Minibinder variants against YkuD

This site asks a binder to cover aromatic side chains and a loop rich in glycine and proline, while also accommodating exposed backbone groups and positive charges. It belongs to YkuD, a putative L,D-transpeptidase from Bacillus subtilis. All structures and binding effects described here were computed, not measured in a laboratory.

Target sequence: MLTYQVKQGDTLNSIAADFRISTAALLQANPSLQAGLTAGQSIVIPGLPDPYTIPYHIAVSIGAKTLTLSLNNRVMKTYPIAVGKILTQTPTGEFYIINRQRNPGGPFGAYWLSLSKQHYGIHGTNNPASIGKAVSKGCIRMHNKDVIELASIVPNGTRVTINR

Starting binder, 78 residues: MKELSVKELVEEYEKKGLKNKDLGYNLVEFFFDDVRDFSEEEFELLMKFMRKLAERFGAYEEFEKFMEEFRRLYEEGR

Here is the predicted structure of the unmutated complex.
């Protein structure tokens, strides 16, 4: 199962929200959390595989506006993306793909992949001219063909690193 | 792909059923730059939809903040 290291400022509610699980499910998987939450503590996220069993890694560069898919630390593909505007920048850090919805339609295009940050995801688009620009409210946009391919390759639990 | 009106998007997602709160949140945010140009009918339809999302996901505080910002932008466009 996925092990998450608690960061300063995390709460039980914020972690549960980021992973789209109930606080009850989180406590059930981690009985010790009833005594409180401590930064640096490792906790188990139920319903997600151990990311170290997944040979894929996704690296996002906000500045370059690229998403790079690697297999066993070798680059397979680099995709152009849209990222967040200056005032609503795409969050940086280490995340995981935690769930998905095929063909959400509308502004999300052909696929939605949730990141382990509340409200954020990687998705398709109905506005392909936006790709390569900093125009979103923070989500990562991809061409529909690219997000379909990405979703067909990587499972839930895949690590996503987002850097400037 | 054709852009959909507020009415068409709301109807589409009401038929599909929103399974994912992230999609509901981001669908509403999609209209952020356009709300200054909304008709009163479009604005009220979107506000009604946001209240339904808040109820469905138990997220009233989150969506109330968002609805306040949307109303402010709509009023700027008057």
């Amino acid at each position: 199962m996925l092990t998450y290291q608690v960061k300063q400022g995390d709460t039980l509610n914020s972690i549960a929200a980021d992973f789209r699980i109930s606080t009850a499910a989180l406590l059930q998987a981690n009985p010790s959390l009833q005594a409180g939450l401590t930064a640096g503590q490792s906790i188990v996220i139920p319903g997600l595989p151990d990311p170290y069993t997944i040979p894929y890694h996704i690296a996002v560069s906000i500045g370059a506006k690229t998403l790079t898919l690697s297999l066993n630390n070798r680059v397979m593909k680099t995709y152009p993306i849209a990222v967040g505007k200056i005032l609503t920048q795409t969050p940086t850090g280490e995340f995981y793909i935690i769930n998905r919805q095929r063909n959400p339609g509308g502004p999300f295009g052909a696929y939605w992949l949730s990141l382990s940050k509340q409200h954020y995801g990687i998705h398709g688009t109905n506005n392909p001219a936006s790709i390569g620009k900093a125009v979103s409210k923070g989500c990562i946009r991809m061409h529909n063909k690219d997000v379909i391919e990405l979703a067909s390759i990587v499972p839930n639990g895949t690590r996503v690193t987002i850097n400037r | 792909m054709k852009e959909l009106s507020v009415k068409e998007l709301v109807e589409e997602y009401e038929k599909k059923g929103l399974k994912n709160k992230d999609l509901g949140y981001n669908l509403v945010e999609f209209f952020f730059d356009d709300v200054r140009d909304f008709s009163e009918e479009e604005f009220e339809l979107l506000m009604k939809f946001m209240r339904k999302l808040a109820e469905r996901f138990g997220a009233y505080e989150e969506f109330e903040k968002f609805m306040e910002e949307f109303r402010r932008l709509y009023e700027e466009g008057r």

At the start, binder helix 2 made most of the contacts, meeting target P107, F108, W112 and H119 and forming salt bridges with target R20 and K85. Helix 1 hydrogen-bonded to the target backbone from N103 to G105, and helix 4 reached target H119. Each mutant was built on the running best, and its mutation was kept only where stated.

The first mutant changed K to I at position 16, in helix 1. Against the starting design, it was predicted to bind far tighter. The lysine had hydrogen-bonded to the backbone of target N103 and P104, whereas isoleucine rested against target F108. Binder K19 gained a bond to the target P104 backbone, while binder Y13 and D22 lost their bonds to the target backbone. Covering the aromatic ring with a nonpolar group probably outweighed those losses. This mutant became the running best.

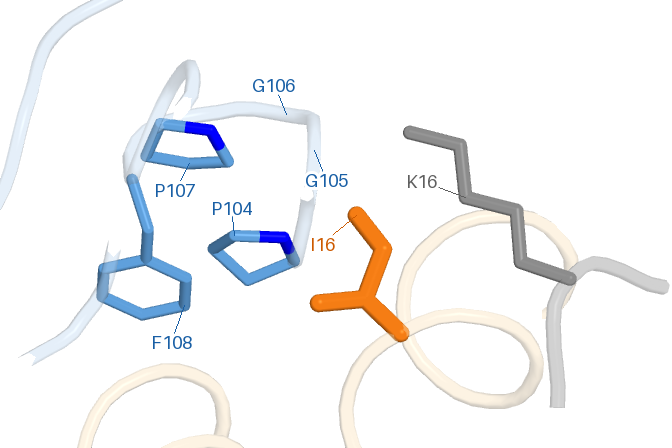
K to I at position 16, with the old side chain gray, the new one orange and target P104 through F108 blue. Here and below, any dashes link polar atoms that lie close in one sampled model; the text follows the consensus of the predictions, so the two can differ.

Next came D to F at position 22, in helix 2. Predicted binding strength was far lower than for the running best. Aspartate had formed a salt bridge with target R20, hydrogen-bonded to S114 and touched W112. The mutant could not be placed reliably, plausibly because a bulky, uncharged ring can replace neither polar interaction.

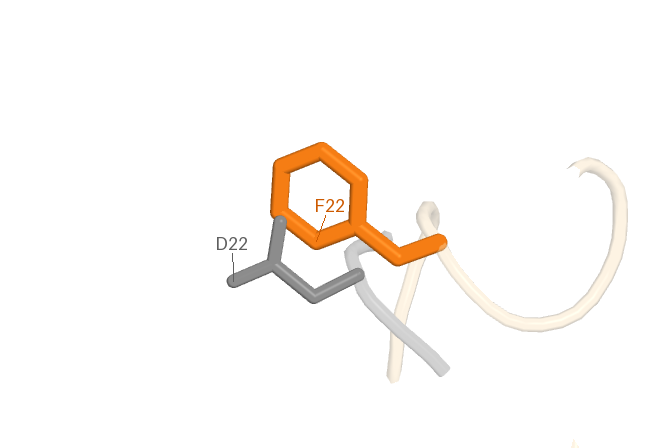
D to F at position 22, with no target residue near enough to draw.

With F to H at position 30, the binder was, by the model's reckoning, about as good as the running best. Phenylalanine had reached from helix 2 to target P107 and K137, while histidine found no lasting partner. The ring's contacts therefore seemed dispensable, although a new salt bridge between binder D33 and target K85 may have compensated.

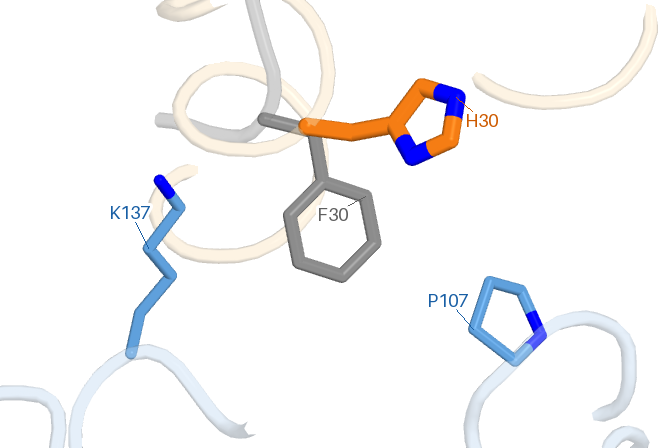
F to H at position 30, beside target P107 and K137.

The binder was then altered by I to L at position 16, and its modelled grip loosened greatly. Leucine lost the contact with target F108 and only grazed N103 and P104, while binder Y13 met the ring instead. Since the two side chains are isomers, the result pointed to shape: isoleucine's branch near the backbone may fit here in a way that leucine's does not.

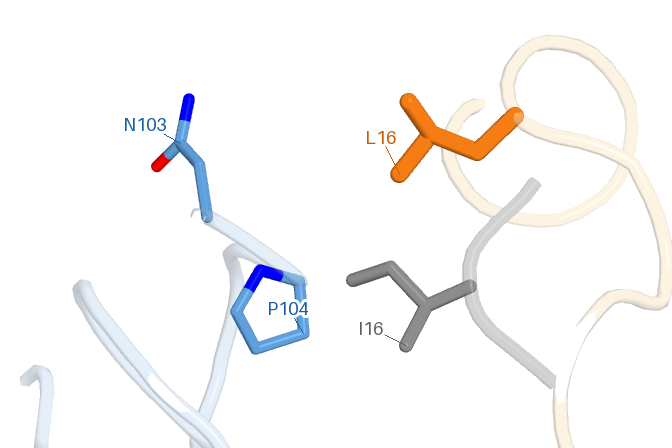
I to L at position 16, beside target N103 and P104.

Given N to L at position 26, in helix 2, the binder was expected to bind much less readily. Asparagine had lain against target F108 and hydrogen-bonded to the backbone of target H119. No trustworthy arrangement emerged for the mutant. Leucine is similar in size but has no amide, so it probably left that backbone group without a partner.

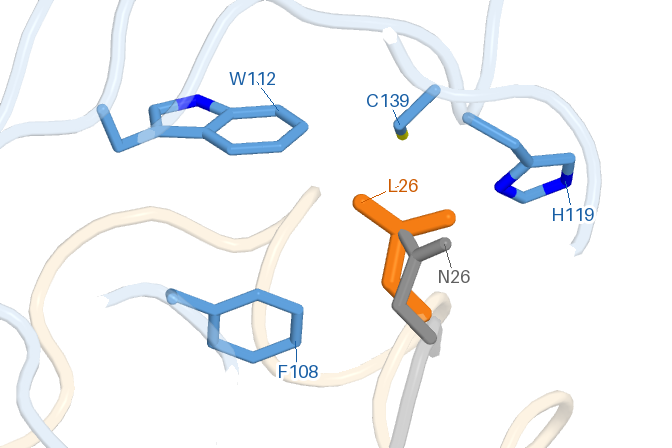
N to L at position 26, with target F108, W112, H119 and C139.

Another mutant carried N to F at position 26. Compared with the running best, it was predicted to bind far more weakly. Again the model could not settle on a placement. Phenylalanine might in principle stack with target F108 or W112, but it cannot make asparagine's hydrogen bond and may also have been too large.

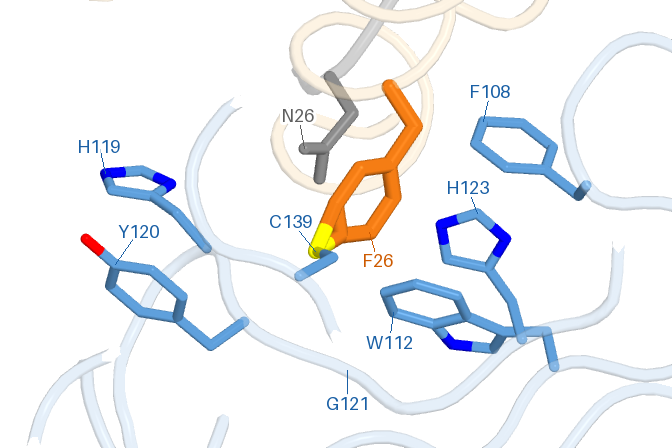
N to F at position 26, with target residues including F108, W112, H119 and H123.

For E to D at position 62, in helix 4, computed binding strength was probably lower than for the running best. Glutamate had hydrogen-bonded to target H119, whereas aspartate only brushed target Q118. The charge was unchanged, which suggested that a side chain one carbon shorter could not span the gap.

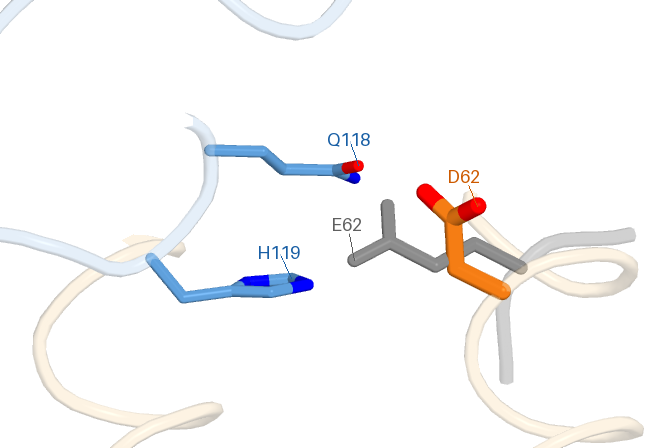
E to D at position 62, beside target Q118 and H119.

The model rated L to W at position 23, in helix 2, a weaker binder than the running best. Tryptophan retained leucine's contacts with target P104, F108 and W112 and added Q101. However, binder D22 lost its hydrogen bond to target S114, and binder K19 lost its bond to the target P104 backbone. The larger ring may have gained surface by displacing its neighbours.

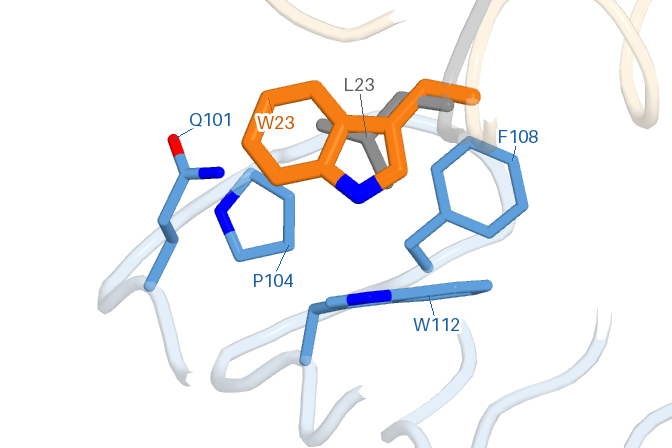
L to W at position 23, among target Q101, P104, F108 and W112.

Changing N to T at position 26 loosened the predicted grip severely. Threonine still touched target F108 but made no bond to the target H119 backbone. Being small and polar was apparently not enough. As with leucine and phenylalanine, the likely problem was the absence of an amide at a suitable reach.

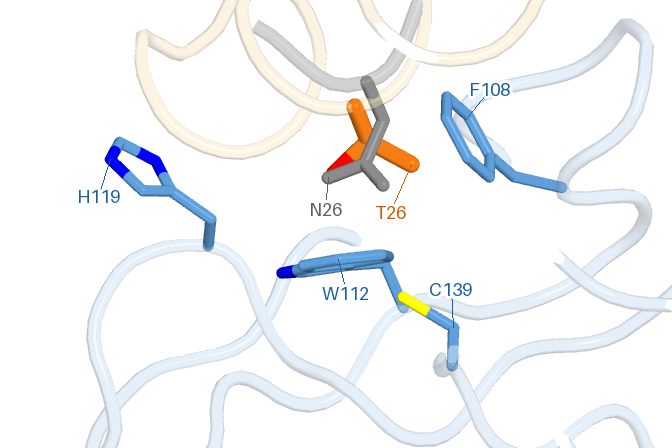
N to T at position 26, with target F108, W112, H119 and C139.

With K to D at position 19, in helix 1, the binder was expected to engage the target far less readily. Lysine had donated hydrogen bonds to the backbone of target N103 and P104, and the mutant had no dependable docking position. A short carboxylate cannot donate such bonds and may have been unwelcome near the loop's carbonyl oxygens.

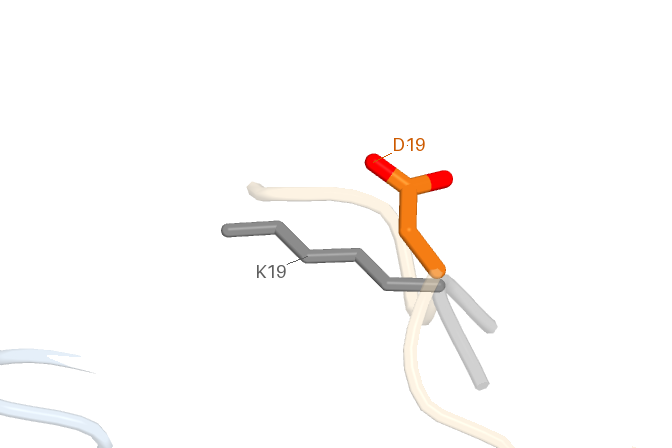
K to D at position 19, with no target residue near enough to draw.

The mutant with Y to F at position 25, in helix 2, was predicted to bind about the same as the running best. Both rings lay against target H119, so the tyrosine hydroxyl appeared to add little. Elsewhere, the salt bridge to target K137 passed from binder D33 to binder E29.

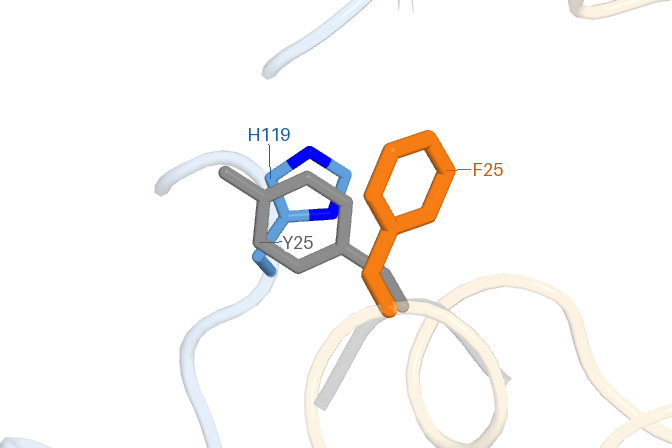
Y to F at position 25, beside target H119.

After L to I at position 23, modelled binding strength fell far below that of the running best. Isoleucine still met target F108 and W112 but traded P104 for Q101. Binder I16 came off target F108, and binder M1 came against the target. Branching close to the backbone may have shifted the way the whole binder sat.

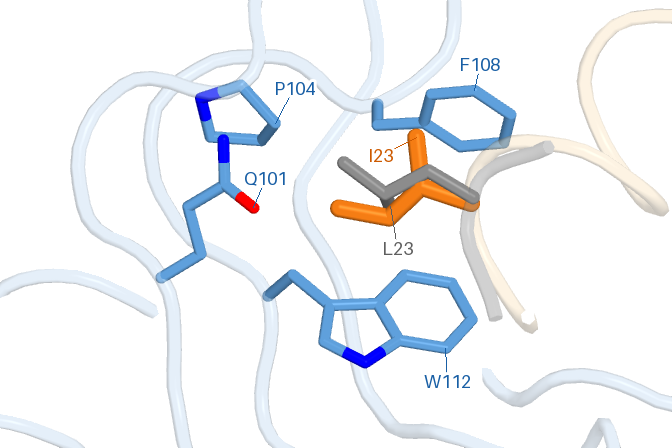
L to I at position 23, among target Q101, P104, F108 and W112.

The mutation L to G at position 23 gave, by the model's reckoning, a far weaker binder. It removed the side chain that had filled the space among target P104, F108 and W112, and no convincing complex resulted. Glycine may also have destabilized the helix. Together, the substitutions here suggested a need for both the size and the shape of leucine.

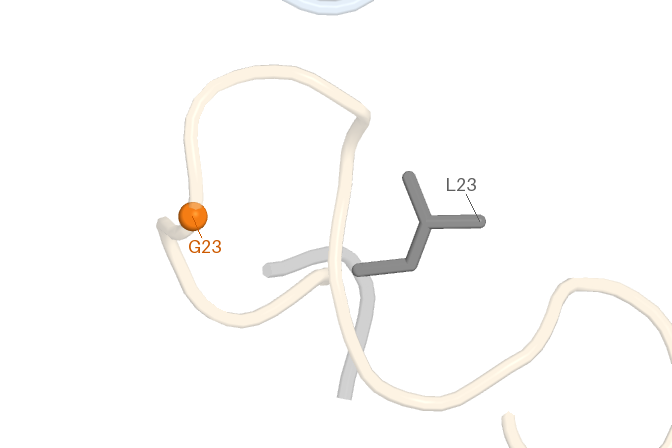
L to G at position 23, with no target residue near enough to draw.

The binder was next altered by F to L at position 32, in helix 2, and its computed grip tightened slightly. Neither the phenylalanine in the running best nor the new leucine held a consistent contact with the target, so the contacts did not explain the gain. The mutation joined I16 in the new running best.

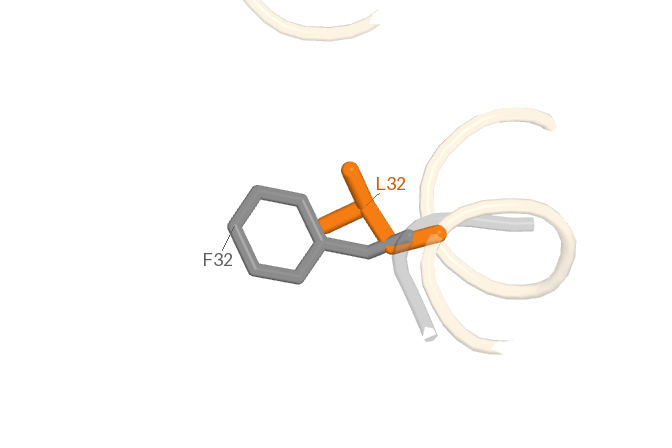
F to L at position 32, with no target residue near enough to draw.

Carrying K to Y at position 19, the binder was predicted to bind much less readily. Lysine's bond to the target P104 backbone disappeared, and tyrosine leaned on target Q101 and bonded to it through its own backbone. Binder Y13 and L27 left target P107, and binder I16 left target F108. Accommodating the ring seemed to have disturbed the packing along this loop.

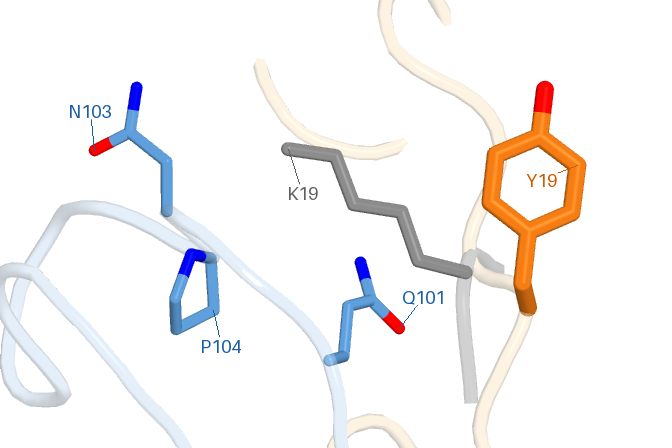
K to Y at position 19, beside target Q101, N103 and P104.

The mutant with D to Q at position 33, in helix 2, roughly matched the running best in predicted binding. Aspartate's salt bridge with target K137 gave way to glancing contacts with target K85 and K137. That ion pair was probably worth little, as is common where water can compete.

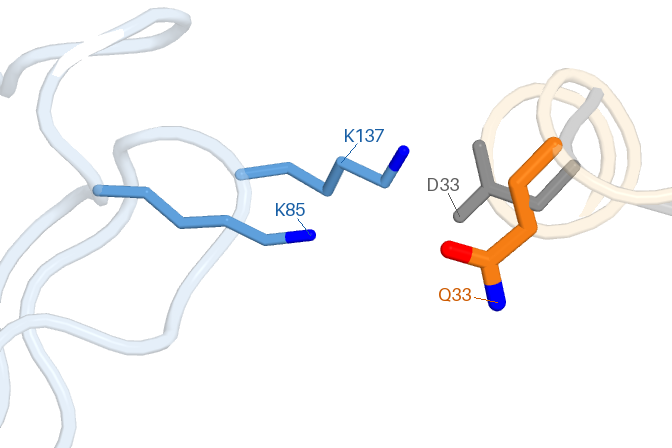
D to Q at position 33, beside target K85 and K137.

For F to E at position 30, predicted binding strength was higher than for the running best. The ring's contact with target P107 vanished, glutamate made no persistent contact, and binder K19 lost its bond to the target P104 backbone. These changes did not account for the gain, although a negative charge may suit the neighbourhood of target K137. The mutation was carried forward with I16 and L32.

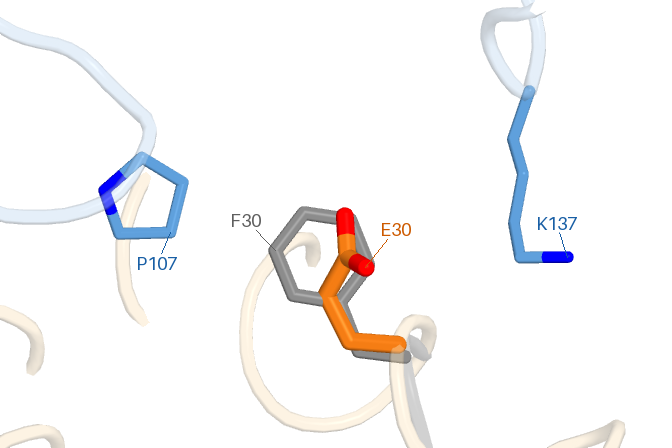
F to E at position 30, beside target P107 and K137.

The model judged K to V at position 19 about as good as the running best. By this stage the lysine simply rested on target Q101, and valine skimmed the same residue. Positive charge thus seemed unnecessary in this background, and valine brought neither the negative charge of aspartate nor the bulk of tyrosine.

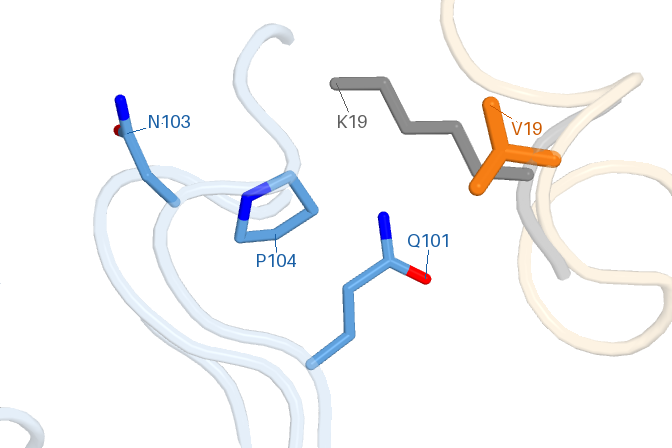
K to V at position 19, beside target Q101, N103 and P104.

Changing D to P at position 33 greatly loosened the modelled grip. Proline touched target K137 but lost the salt bridges to it and to K85, while binder Y13 and I16 parted from target P107 and F108. Since uncharged glutamine had been tolerated, distortion of helix 2 was a likelier cause than loss of charge.

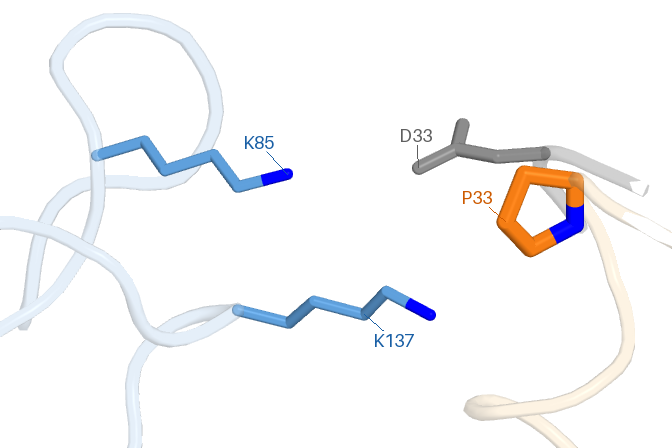
D to P at position 33, beside target K85 and K137.

The best design overall combined K to I at position 16, F to E at position 30 and F to L at position 32. It was predicted to bind far better than the start, with moderate confidence in its modelled interface.

Final sequence: MKELSVKELVEEYEKIGLKNKDLGYNLVEEFLDDVRDFSEEEFELLMKFMRKLAERFGAYEEFEKFMEEFRRLYEEGR

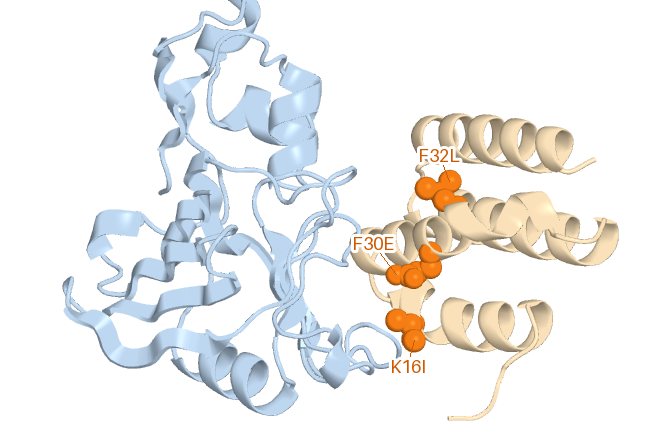
The final complex, with the target pale blue, the binder pale orange and side chains that differ from the start as orange spheres.

Overall, the predictions favored closely fitted nonpolar side chains around target P107, F108 and W112, supplied by binder I16 and L23 alongside the untested Y13 and L27. Isoleucine and leucine were not interchangeable at 16 or 23. They also favored specific polar partners: binder D22 for target R20 and S114, binder N26 for the target H119 backbone and, less certainly, binder E62 for that histidine's side chain.

Other binder positions allowed more freedom. Either tyrosine or phenylalanine served at 25, lysine or valine at 19, and aspartate or glutamine at 33. Glutamate at 30 and, slightly, leucine at 32 were preferred without steady target contact. The predictions argued against tryptophan or glycine at 23, trading away the polar groups at 22 and 26, aspartate or tyrosine at 19, and proline at 33.